Interviewer: How does a binder cover exposed aromatic and aliphatic side chains when they sit among charged groups and a strand's polar edge? That is the problem posed by this site on a DUF2778 domain-containing protein from Cyanophyceae.

The target sequence is: MDYFFIFSLHFDRDKGLDQGRLSINSLSKGTVQIFVATSSQENSQQPESFHKKGGLLPPQYRCGLPFWKVNLIPIAMNAVKGVEGAFYVISPHTVTTDKGGVRGDFGIHRDANAPGSLGCIVLSGDRFSAFEAAVKKLVAQGIKEVPLFVQYS

The starting design, an 88-residue minibinder, is: DDDDDERLKYLVQQLVNSVRDYLSFDDDDDIDELSKEFFKYIKKNKEFRKIFKKSDDSDKFDEMLKLAFTILFDFLESKGLLKDDDDD

The two are predicted to dock like this:
């Protein structure tokens, strides 16, 4: 199975909470589906935020990783404010960035209460529901985990 | 095989895009040129081509990606294309 996710954001143009993109990709099929997503508050969309608590999900190589991993079998967090539904764990659980920032507890979930994120990849309302449906199709094929590449430009 | 070449071109584009903020340049045309150069470089690596052809297995896919990033950073370092930490 050759599926992987990409989260991408362009710093100078992507200051809004609707400017990031989470995509499902296959080496053989190319880009399969794209969702609007974010990983930070509006004022945290710059490289310095990789190393600070509450900032953007760092690019994997800034954390000594070839890629992140996403568990496609979610944890149910219906009672957790700000999540209120499925939580798709991003691993490793904890990393230290190349400038010494300790980051962790990342996942993909609904943007439920306050706009934006503190490092998790979040999708609003119907966009998250569409993402969940797409993930269920992958799981139905026997795919339980995929690589995640994080791309900032 | 032409299908393998197109899959590898796509992969190379995503790998280079994933390290873009580490590069000493930021122009899209220079990024595209780097991708073409790296494609030619990694295509010659027999160990990589062998695992790339077997990457439909999820265990082989992750192993292939790890090797690809290793080769990419070796390539970038040898060409002096990485930023110094103090340049920012």
């Amino acid at each position: 199975m050759d599926y992987f996710f990409i989260f991408s954001l362009h710093f100078d143009r992507d200051k809004g909470l609707d400017q990031g993109r989470l995509s499902i990709n296959s080496l053989s099929k190319g880009t399969v589906q794209i969702f609007v997503a974010t990983s930070s508050q509006e004022n945290s969309q710059q490289p310095e935020s990789f190393h600070k608590k509450g900032g953007l999900l760092p690019p994997q190589y800034r954390c000594g990783l070839p890629f992140w991993k996403v568990n496609l079998i979610p944890i149910a967090m219906n009672a957790v404010k700000g999540v209120e539904g499925a939580f798709y764990v991003i691993s490793p659980h904890t990393v230290t960035t190349d400038k010494g920032g300790v980051r962790g507890d990342f996942g993909i979930h609904r943007d439920a209460n306050a706009p934006g994120s503190l490092g998790c990849i979040v999708l609003s309302g119907d966009r998250f529901s569409a993402f969940e449906a797409a993930v269920k199709k992958l799981v139905a094929q026997g795919i339980k985990e995929v690589p995640l590449f994080v791309q900032y430009s | 095989d032409d299908d393998d070449d197109e899959r590898l071109k796509y992969l190379v584009q995503q790998l280079v895009n994933s390290v873009r903020d580490y590069l000493s340049f930021d122009d899209d045309d220079d990024i595209d040129e780097l991708s073409k150069e790296f494609f030619k470089y990694i295509k010659k690596n027999k160990e990589f081509r062998k695992i790339f052809k077997k990457s439909d297995d999820s265990d082989k896919f992750d192993e292939m990606l790890k090797l690809a990033f290793t080769i990419l950073f070796d390539f970038l370092e040898s060409k002096g294309l990485l930023k110094d930490d103090d340049d920012d």

Designer: Its first and fourth helices make most of the contacts. Every structure and outcome here is a model's prediction, plausible but untested by experiment. Each variant puts swaps into the template, meaning the best binder so far, and is compared with it.

Interviewer: Any binding penalty from leucine in place of Asp21, with glutamate in place of Lys66?

Designer: None; the prediction is a bonus. Asp21 has a hydrogen bond to the target's Tyr61 and a salt bridge to its Arg62. Leucine gives those up and nestles against target residues Phe11, Phe50, Tyr152 and Ser153. Glu66 keeps the target's Pro66 but loses its Phe67. Burying leucine among aromatic rings plausibly helps, though neither swap appears alone. Both go into the template.

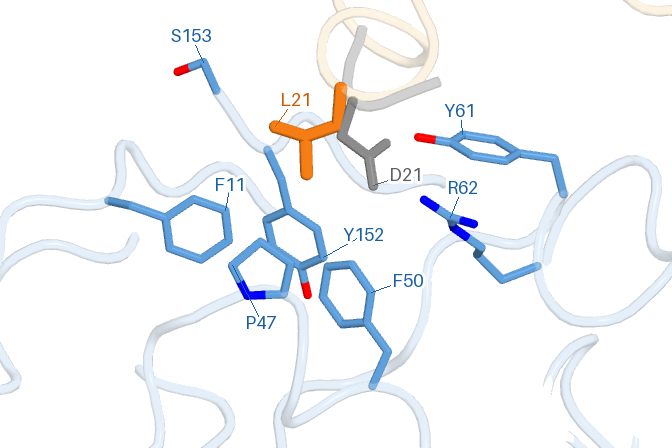
Leucine in place of Asp21 near target Phe11, Phe50, Tyr61, Arg62 and Tyr152, with the old side chain gray, the new one orange and target residues blue. Each close-up shows one of several predicted models, with close polar atoms joined by dashes; the text counts only contacts that most of the models share.

Interviewer: Would glutamate in place of Leu11 and phenylalanine in place of Val19 hurt the binder's grip?

Designer: Yes, predicted binding weakens sharply, and no reliable pose emerges. In the template's first helix, Leu11 rests on the target's Leu27 and Val19 on its Tyr61. Charge at one nonpolar contact or bulk at the other could be responsible.

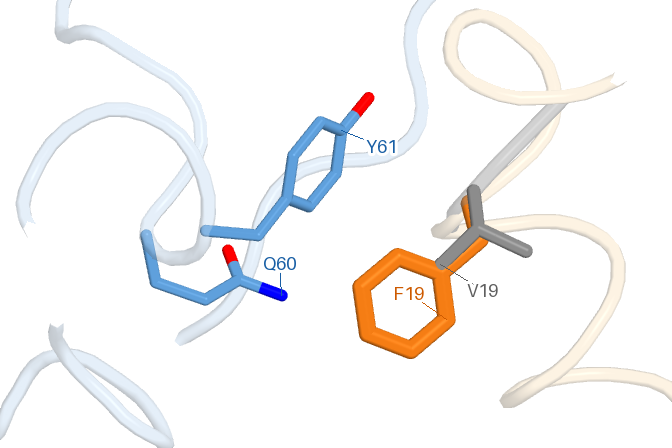
Phenylalanine in place of Val19, overlaid on the template's pose near target Gln60 and Tyr61.

Interviewer: Consider tryptophan in place of both Phe52 and Ser58. Does that raise, lower or preserve binding?

Designer: It lowers it, in the model. The original residues only graze the target. Trp52, in the third helix, now reaches its Leu27, and Trp58, in the fourth, its Glu145. However, the binder's Tyr10 loses a hydrogen bond to target Thr31, and contacts around target Phe149 rearrange. Added contact need not mean a better fit.

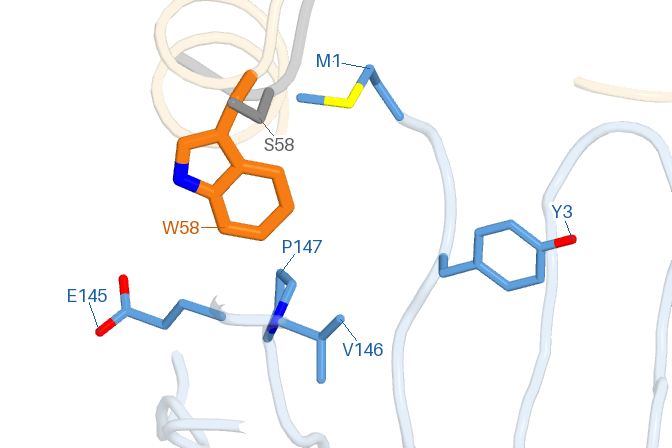
Tryptophan in place of Ser58, near target Met1, Glu145 and Pro147.

Interviewer: Is there a penalty for valine in place of Leu15 and proline in place of Phe61?

Designer: Yes, a heavy predicted penalty, with no dependable placement. Leu15 only brushes the target's Phe149, but Phe61 lies against its Asp2, Phe4, Leu27 and Pro147. Proline removes that ring and lacks the backbone NH a helix needs, making it the likelier culprit.

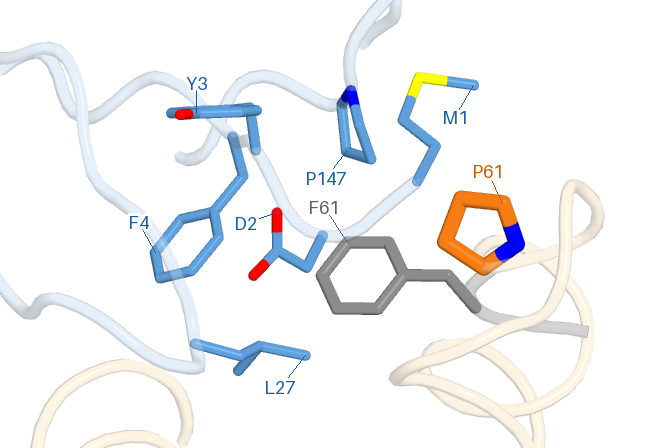
Proline in place of Phe61, near target Asp2, Phe4, Leu27 and Pro147.

Interviewer: Would the grip suffer with tryptophan in place of Leu15, glycine in place of Asp62 and methionine in place of Glu66?

Designer: Yes, severely, by this prediction, and the binding pose becomes uncertain. Glycine cannot reproduce Asp62's salt bridge to the target's Lys69 and may loosen the fourth helix. Tryptophan could crowd the target's Phe149, while methionine's effect beside its Pro66 is unknown.

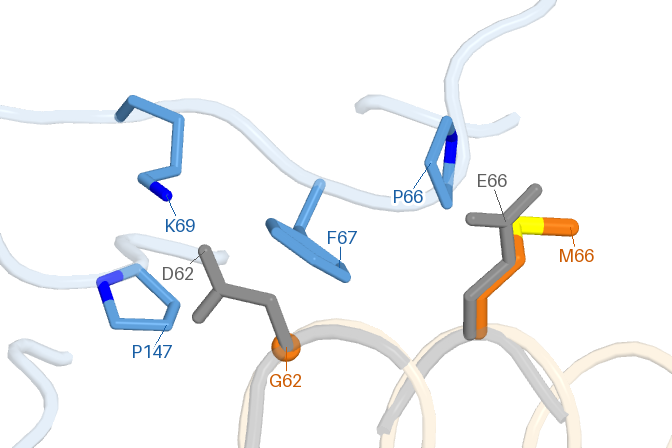
Methionine in place of Glu66 and glycine in place of Asp62, overlaid on the template's pose near target Pro66, Phe67 and Lys69.

Interviewer: Take serine in place of Asp56 and asparagine in place of Leu65. Is binding raised, lowered or preserved?

Designer: The model lowers it greatly and finds no convincing pose. Asp56, in a loop, hydrogen-bonds to the target's Met1 through backbone atoms, which serine also has. I suspect Leu65 more: it covers the target's Phe67 and Pro147, where a polar amide would be poorly satisfied.

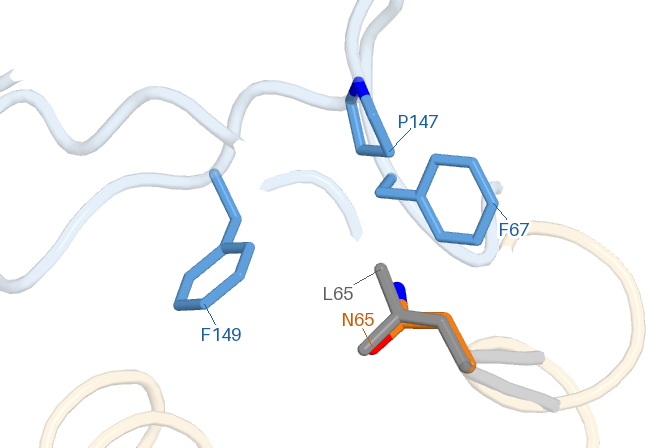
Asparagine in place of Leu65, overlaid on the template's pose near target Phe67, Pro147 and Phe149.

Interviewer: Any cost to glycine in place of Gln14 and tyrosine in place of Phe61?

Designer: Yes, a large predicted cost, with no trustworthy pose. Gln14 lies across the target's Phe4, Ile6 and Phe149 and hydrogen-bonds to its Gln151, backbone included. Glycine removes that side chain entirely, while Tyr61 adds a hydroxyl to a mostly nonpolar contact. Either could matter.

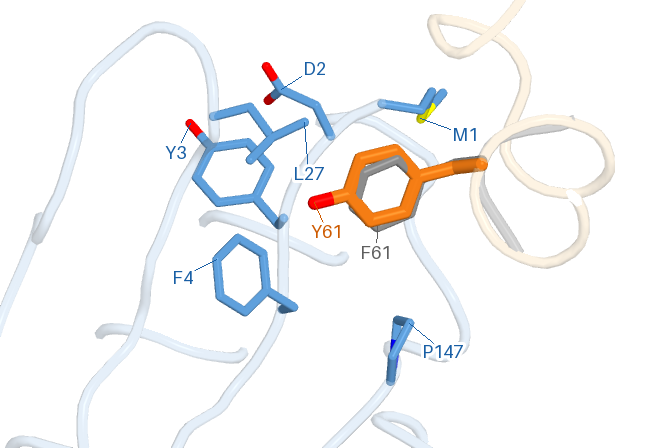
Tyrosine in place of Phe61, overlaid on the template's pose near target Phe4, Leu27 and Pro147.

Interviewer: Would tyrosine in place of Leu11 and methionine in place of Val19 hurt the grip?

Designer: Yes, computed binding is much weaker, and the complex is unresolved. Both side chains grow, beside the target's Leu27 and Tyr61 respectively. Space may be tight, but these positions again change together, so I can't say which objects.

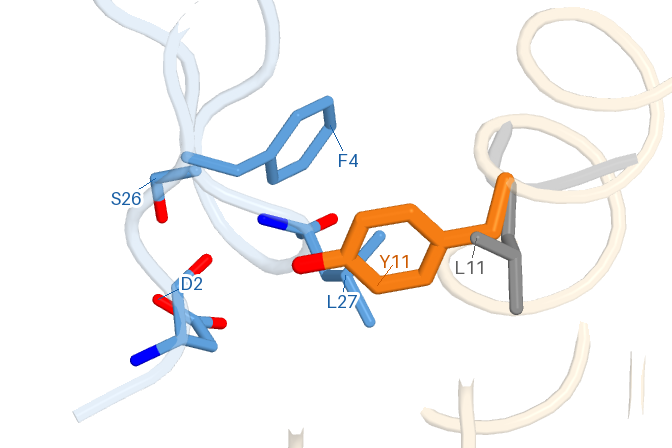
Tyrosine in place of Leu11, overlaid on the template's pose near target Phe4 and Leu27.

Interviewer: Consider alanine in place of Arg7, arginine in place of Tyr22 and tyrosine in place of Asp62. Which way does binding go?

Designer: Up, according to the prediction. Asp62 pairs with the target's Lys69 but sits near its like-charged Glu145. Tyrosine hydrogen-bonds to that glutamate and lies against target Phe67, Lys69 and Pro147. Ala7 keeps contact with target Leu27. Arg22 stays on target Tyr61, though awkwardly close to the target's Arg62. Trading repulsion for packing at binder position 62 is a plausible, unisolated explanation. All three swaps enter the template.

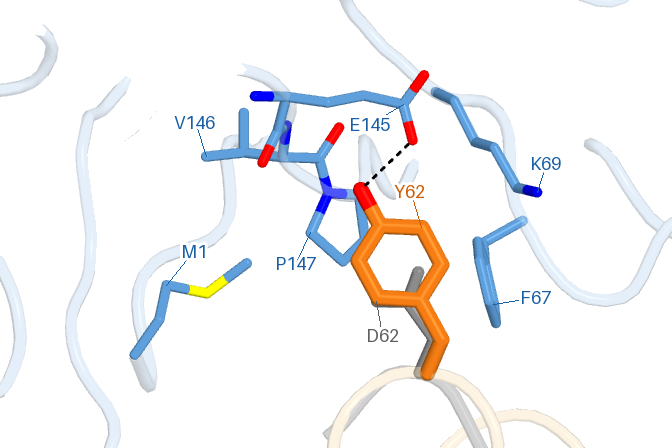
Tyrosine in place of Asp62, near target Phe67, Lys69, Glu145 and Pro147.

Interviewer: Any penalty from tryptophan in place of Tyr10 and lysine in place of both Leu21 and Leu65?

Designer: Yes, a steep one is predicted, and the binder has no settled position. Both leucines face aromatic patches on the target, where burying charge should be costly. Tryptophan also lacks the hydroxyl of Tyr10, a residue that hydrogen-bonds to the target's Asn25.

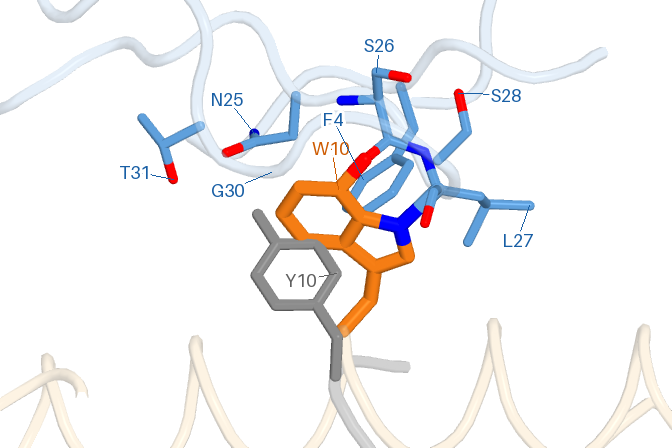
Tryptophan in place of Tyr10, near target Phe4, Asn25, Leu27 and Gly30.

Interviewer: Would tyrosine in place of Asp56, methionine in place of Tyr62 and tyrosine in place of Phe69 weaken the hold?

Designer: No, modelled binding holds about steady. Tyr56 keeps the backbone bond to the target's Met1. Met62 loses the hydrogen bond to target Glu145 but covers the same patch, plus Val146, suggesting that bond is dispensable. Tyr69 keeps the target's Pro66 and trades its Phe67 and Phe149 for its Leu65. The template stays unchanged.

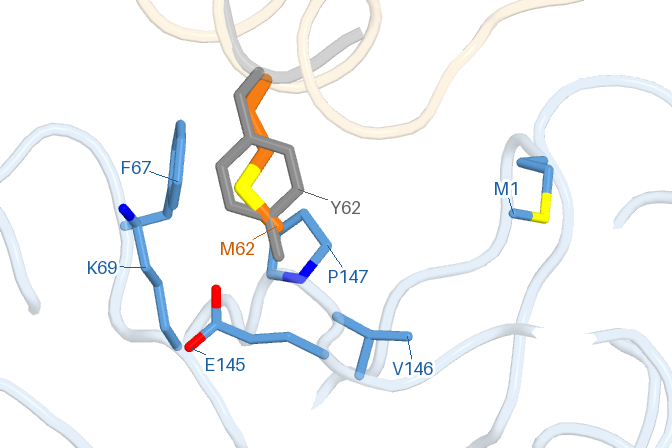
Methionine in place of Tyr62, near target Phe67, Lys69, Glu145 and Val146.

Interviewer: Consider methionine in place of Tyr10, phenylalanine in place of Leu15 and glutamine in place of Asp56. What happens to binding?

Designer: It is predicted to fall. Met10 still touches the target's Phe4, Leu27 and Gly30, but loses the hydrogen bond to its Asn25. Phe15 stays on target Phe149, and Gln56 retains the backbone bond. The missing bond may contribute, as may the binder's Gln14 slipping off target Phe4.

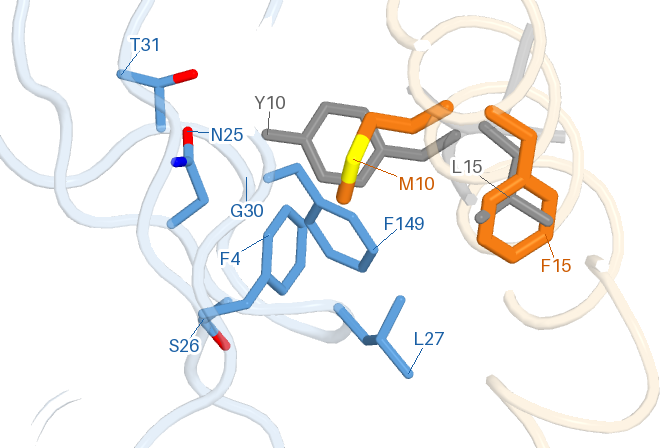
Methionine in place of Tyr10 and phenylalanine in place of Leu15, near target Phe4, Asn25, Leu27 and Phe149.

Interviewer: Is there a price for asparagine in place of Gln14 and tyrosine in place of Arg22?

Designer: Yes, the model indicates a penalty. Asparagine keeps the hydrogen bonds to the target's Gln151 but, a carbon shorter, no longer reaches its Ile6. Tyr22 restores packing against target Arg62 and removes the like-charge pairing. That looks helpful, so I suspect the shortened side chain.

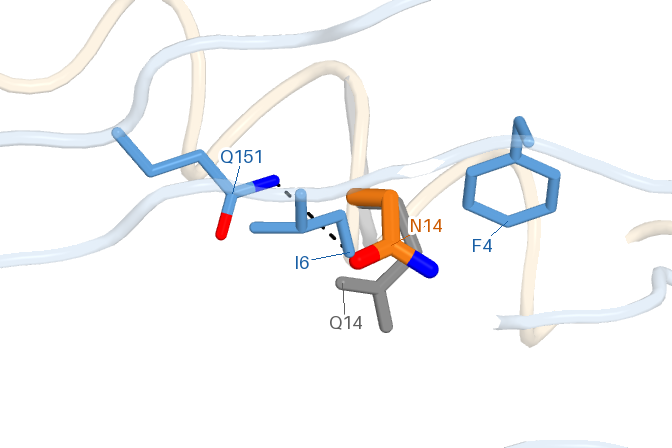
Asparagine in place of Gln14, near target Phe4, Ile6 and Gln151.

Interviewer: Would phenylalanine in place of Leu11, tryptophan in place of Tyr62 and aspartate in place of Glu66 hurt the grip?

Designer: Yes, binding is expected to weaken. Phe11 stays on the target's Leu27, while Ala7 loses it. Trp62 spreads to target Met1 and Val146 without the hydrogen bond to Glu145, though the methionine variant manages without it too. The shorter Asp66 hardly reaches target Pro66 and Phe67, which Glu66 touches in this template. Lost packing or excess bulk could explain it.

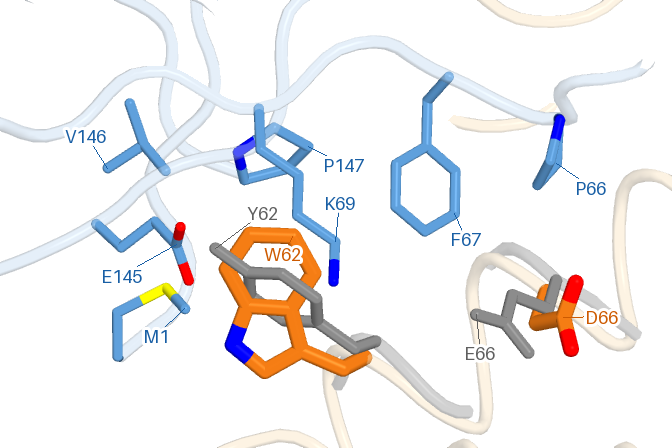
Tryptophan in place of Tyr62 and aspartate in place of Glu66, near target Pro66, Phe67, Lys69 and Glu145.

Interviewer: Take isoleucine in place of Tyr10 and glutamine in place of Asp88. Does binding rise, fall or hold?

Designer: It falls a long way in the prediction. Ile10 keeps only the target's Leu27, losing its Phe4, Gly30 and the hydrogen bond to Asn25. At the binder's tail, Gln88 forfeits a salt bridge to target Arg62. Both losses may count.

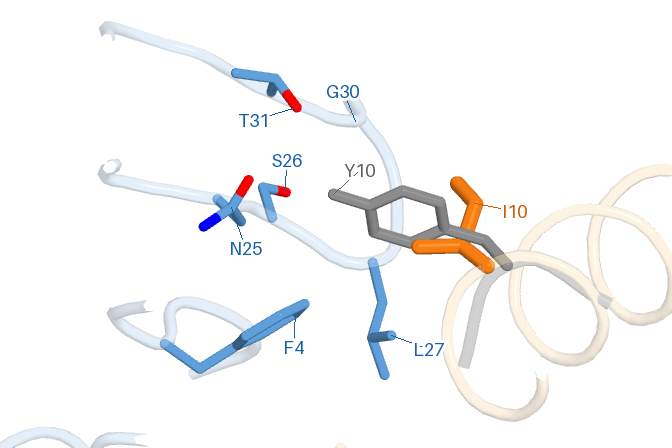
Isoleucine in place of Tyr10, near target Phe4, Asn25, Leu27 and Gly30.

Interviewer: Any penalty from glutamine in place of both Arg22 and Leu65?

Designer: Yes, a major computed penalty, without a credible pose. Gln22 would remove a repulsion beside the target's Arg62. Gln65, though, puts an amide where leucine covers target Phe67, Pro147 and Phe149. Asparagine and lysine there accompany similar losses, suggesting this spot needs a nonpolar residue.

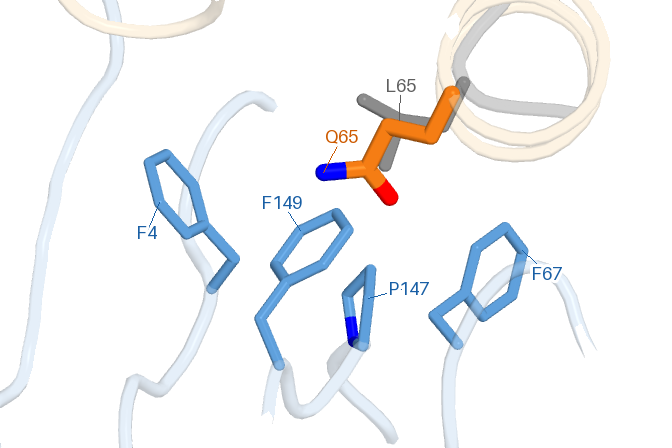
Glutamine in place of Leu65, near target Phe67, Pro147 and Phe149.

Interviewer: Would the hold suffer with glutamate in place of Tyr62, glutamine in place of Phe69 and threonine in place of Asp87?

Designer: Yes, predicted binding drops sharply, and the binder shifts. Glu62 forms a salt bridge to the target's Lys69 but abandons tyrosine's packing. Gln69 loses target Phe67 and Phe149, and Thr87 loses a marginal touch on target Arg62. Tyr10 also leaves its usual partners. A salt bridge seemingly cannot replace both rings.

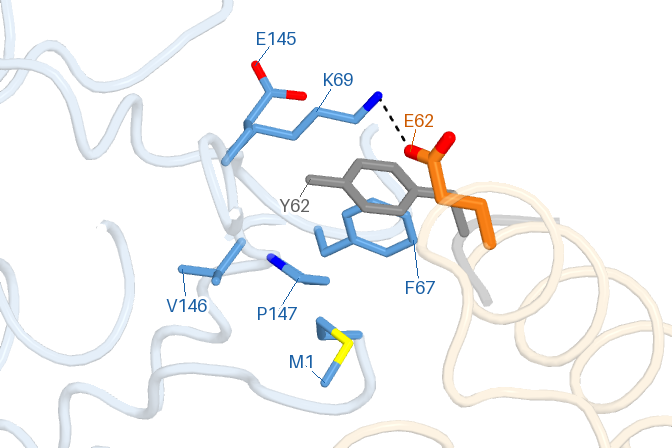
Glutamate in place of Tyr62, near target Phe67, Lys69 and Glu145.

Interviewer: Consider tyrosine in place of Ala7, lysine in place of Leu15 and glutamine in place of Arg22. How does binding respond?

Designer: The model lowers it drastically and cannot place the binder with confidence. Lys15 brings charge to the target's Phe149, and Tyr7 adds bulk beside its Leu27. Gln22, by target Tyr61, appears in two heavily weakened variants, so I can't clear it either.

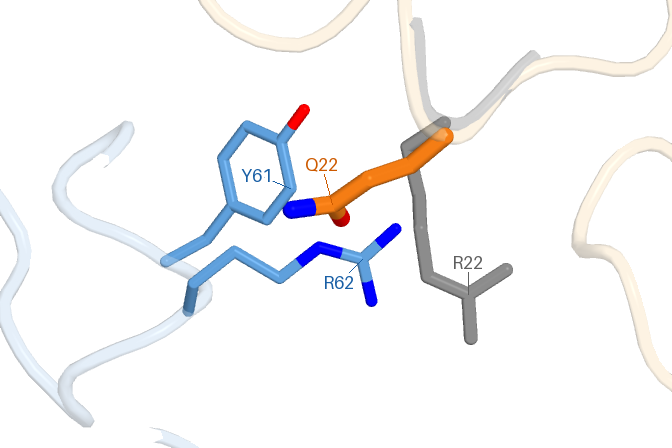
Glutamine in place of Arg22, overlaid on the template's pose near target Tyr61 and Arg62.

Interviewer: Which design comes out best overall?

Designer: The template carrying Ala7, Leu21, Arg22, Tyr62 and Glu66. It is predicted to bind far better than the starting design, with a confidently modelled interface.

Its sequence is: DDDDDEALKYLVQQLVNSVRLRLSFDDDDDIDELSKEFFKYIKKNKEFRKIFKKSDDSDKFYEMLELAFTILFDFLESKGLLKDDDDD

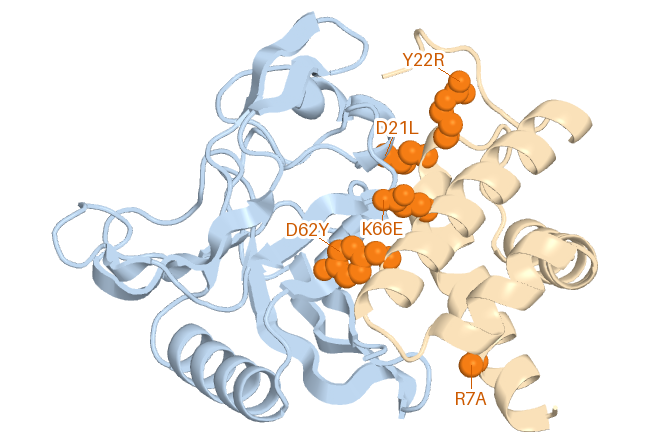
The whole final complex, with the target pale blue, the binder pale orange and side chains that differ from the start as orange spheres.

Interviewer: So what does this target want from a binder?

Designer: The predictions favor well-fitted nonpolar cover, though the swaps come in groups, so each preference is an inference. On the first helix, they favor Leu21 against the target's Phe11, Phe50 and Tyr152, with modest aliphatic residues at binder positions 11, 15 and 19. Tyr10 and Gln14 combine packing with hydrogen bonds to target Asn25 and Gln151.

On the fourth helix, they favor Phe61, Leu65 and an aromatic at 69 over the target's nonpolar surface around Leu27, Phe67, Pro147 and Phe149. Binder position 62 suits tyrosine or perhaps methionine, while 56 contributes through its backbone.

They argue against polar or charged residues at binder positions 11, 15, 21 and 65, glycine or proline in the contact helices, shortening Tyr10 or Gln14, and adding bulk merely to touch more of the target.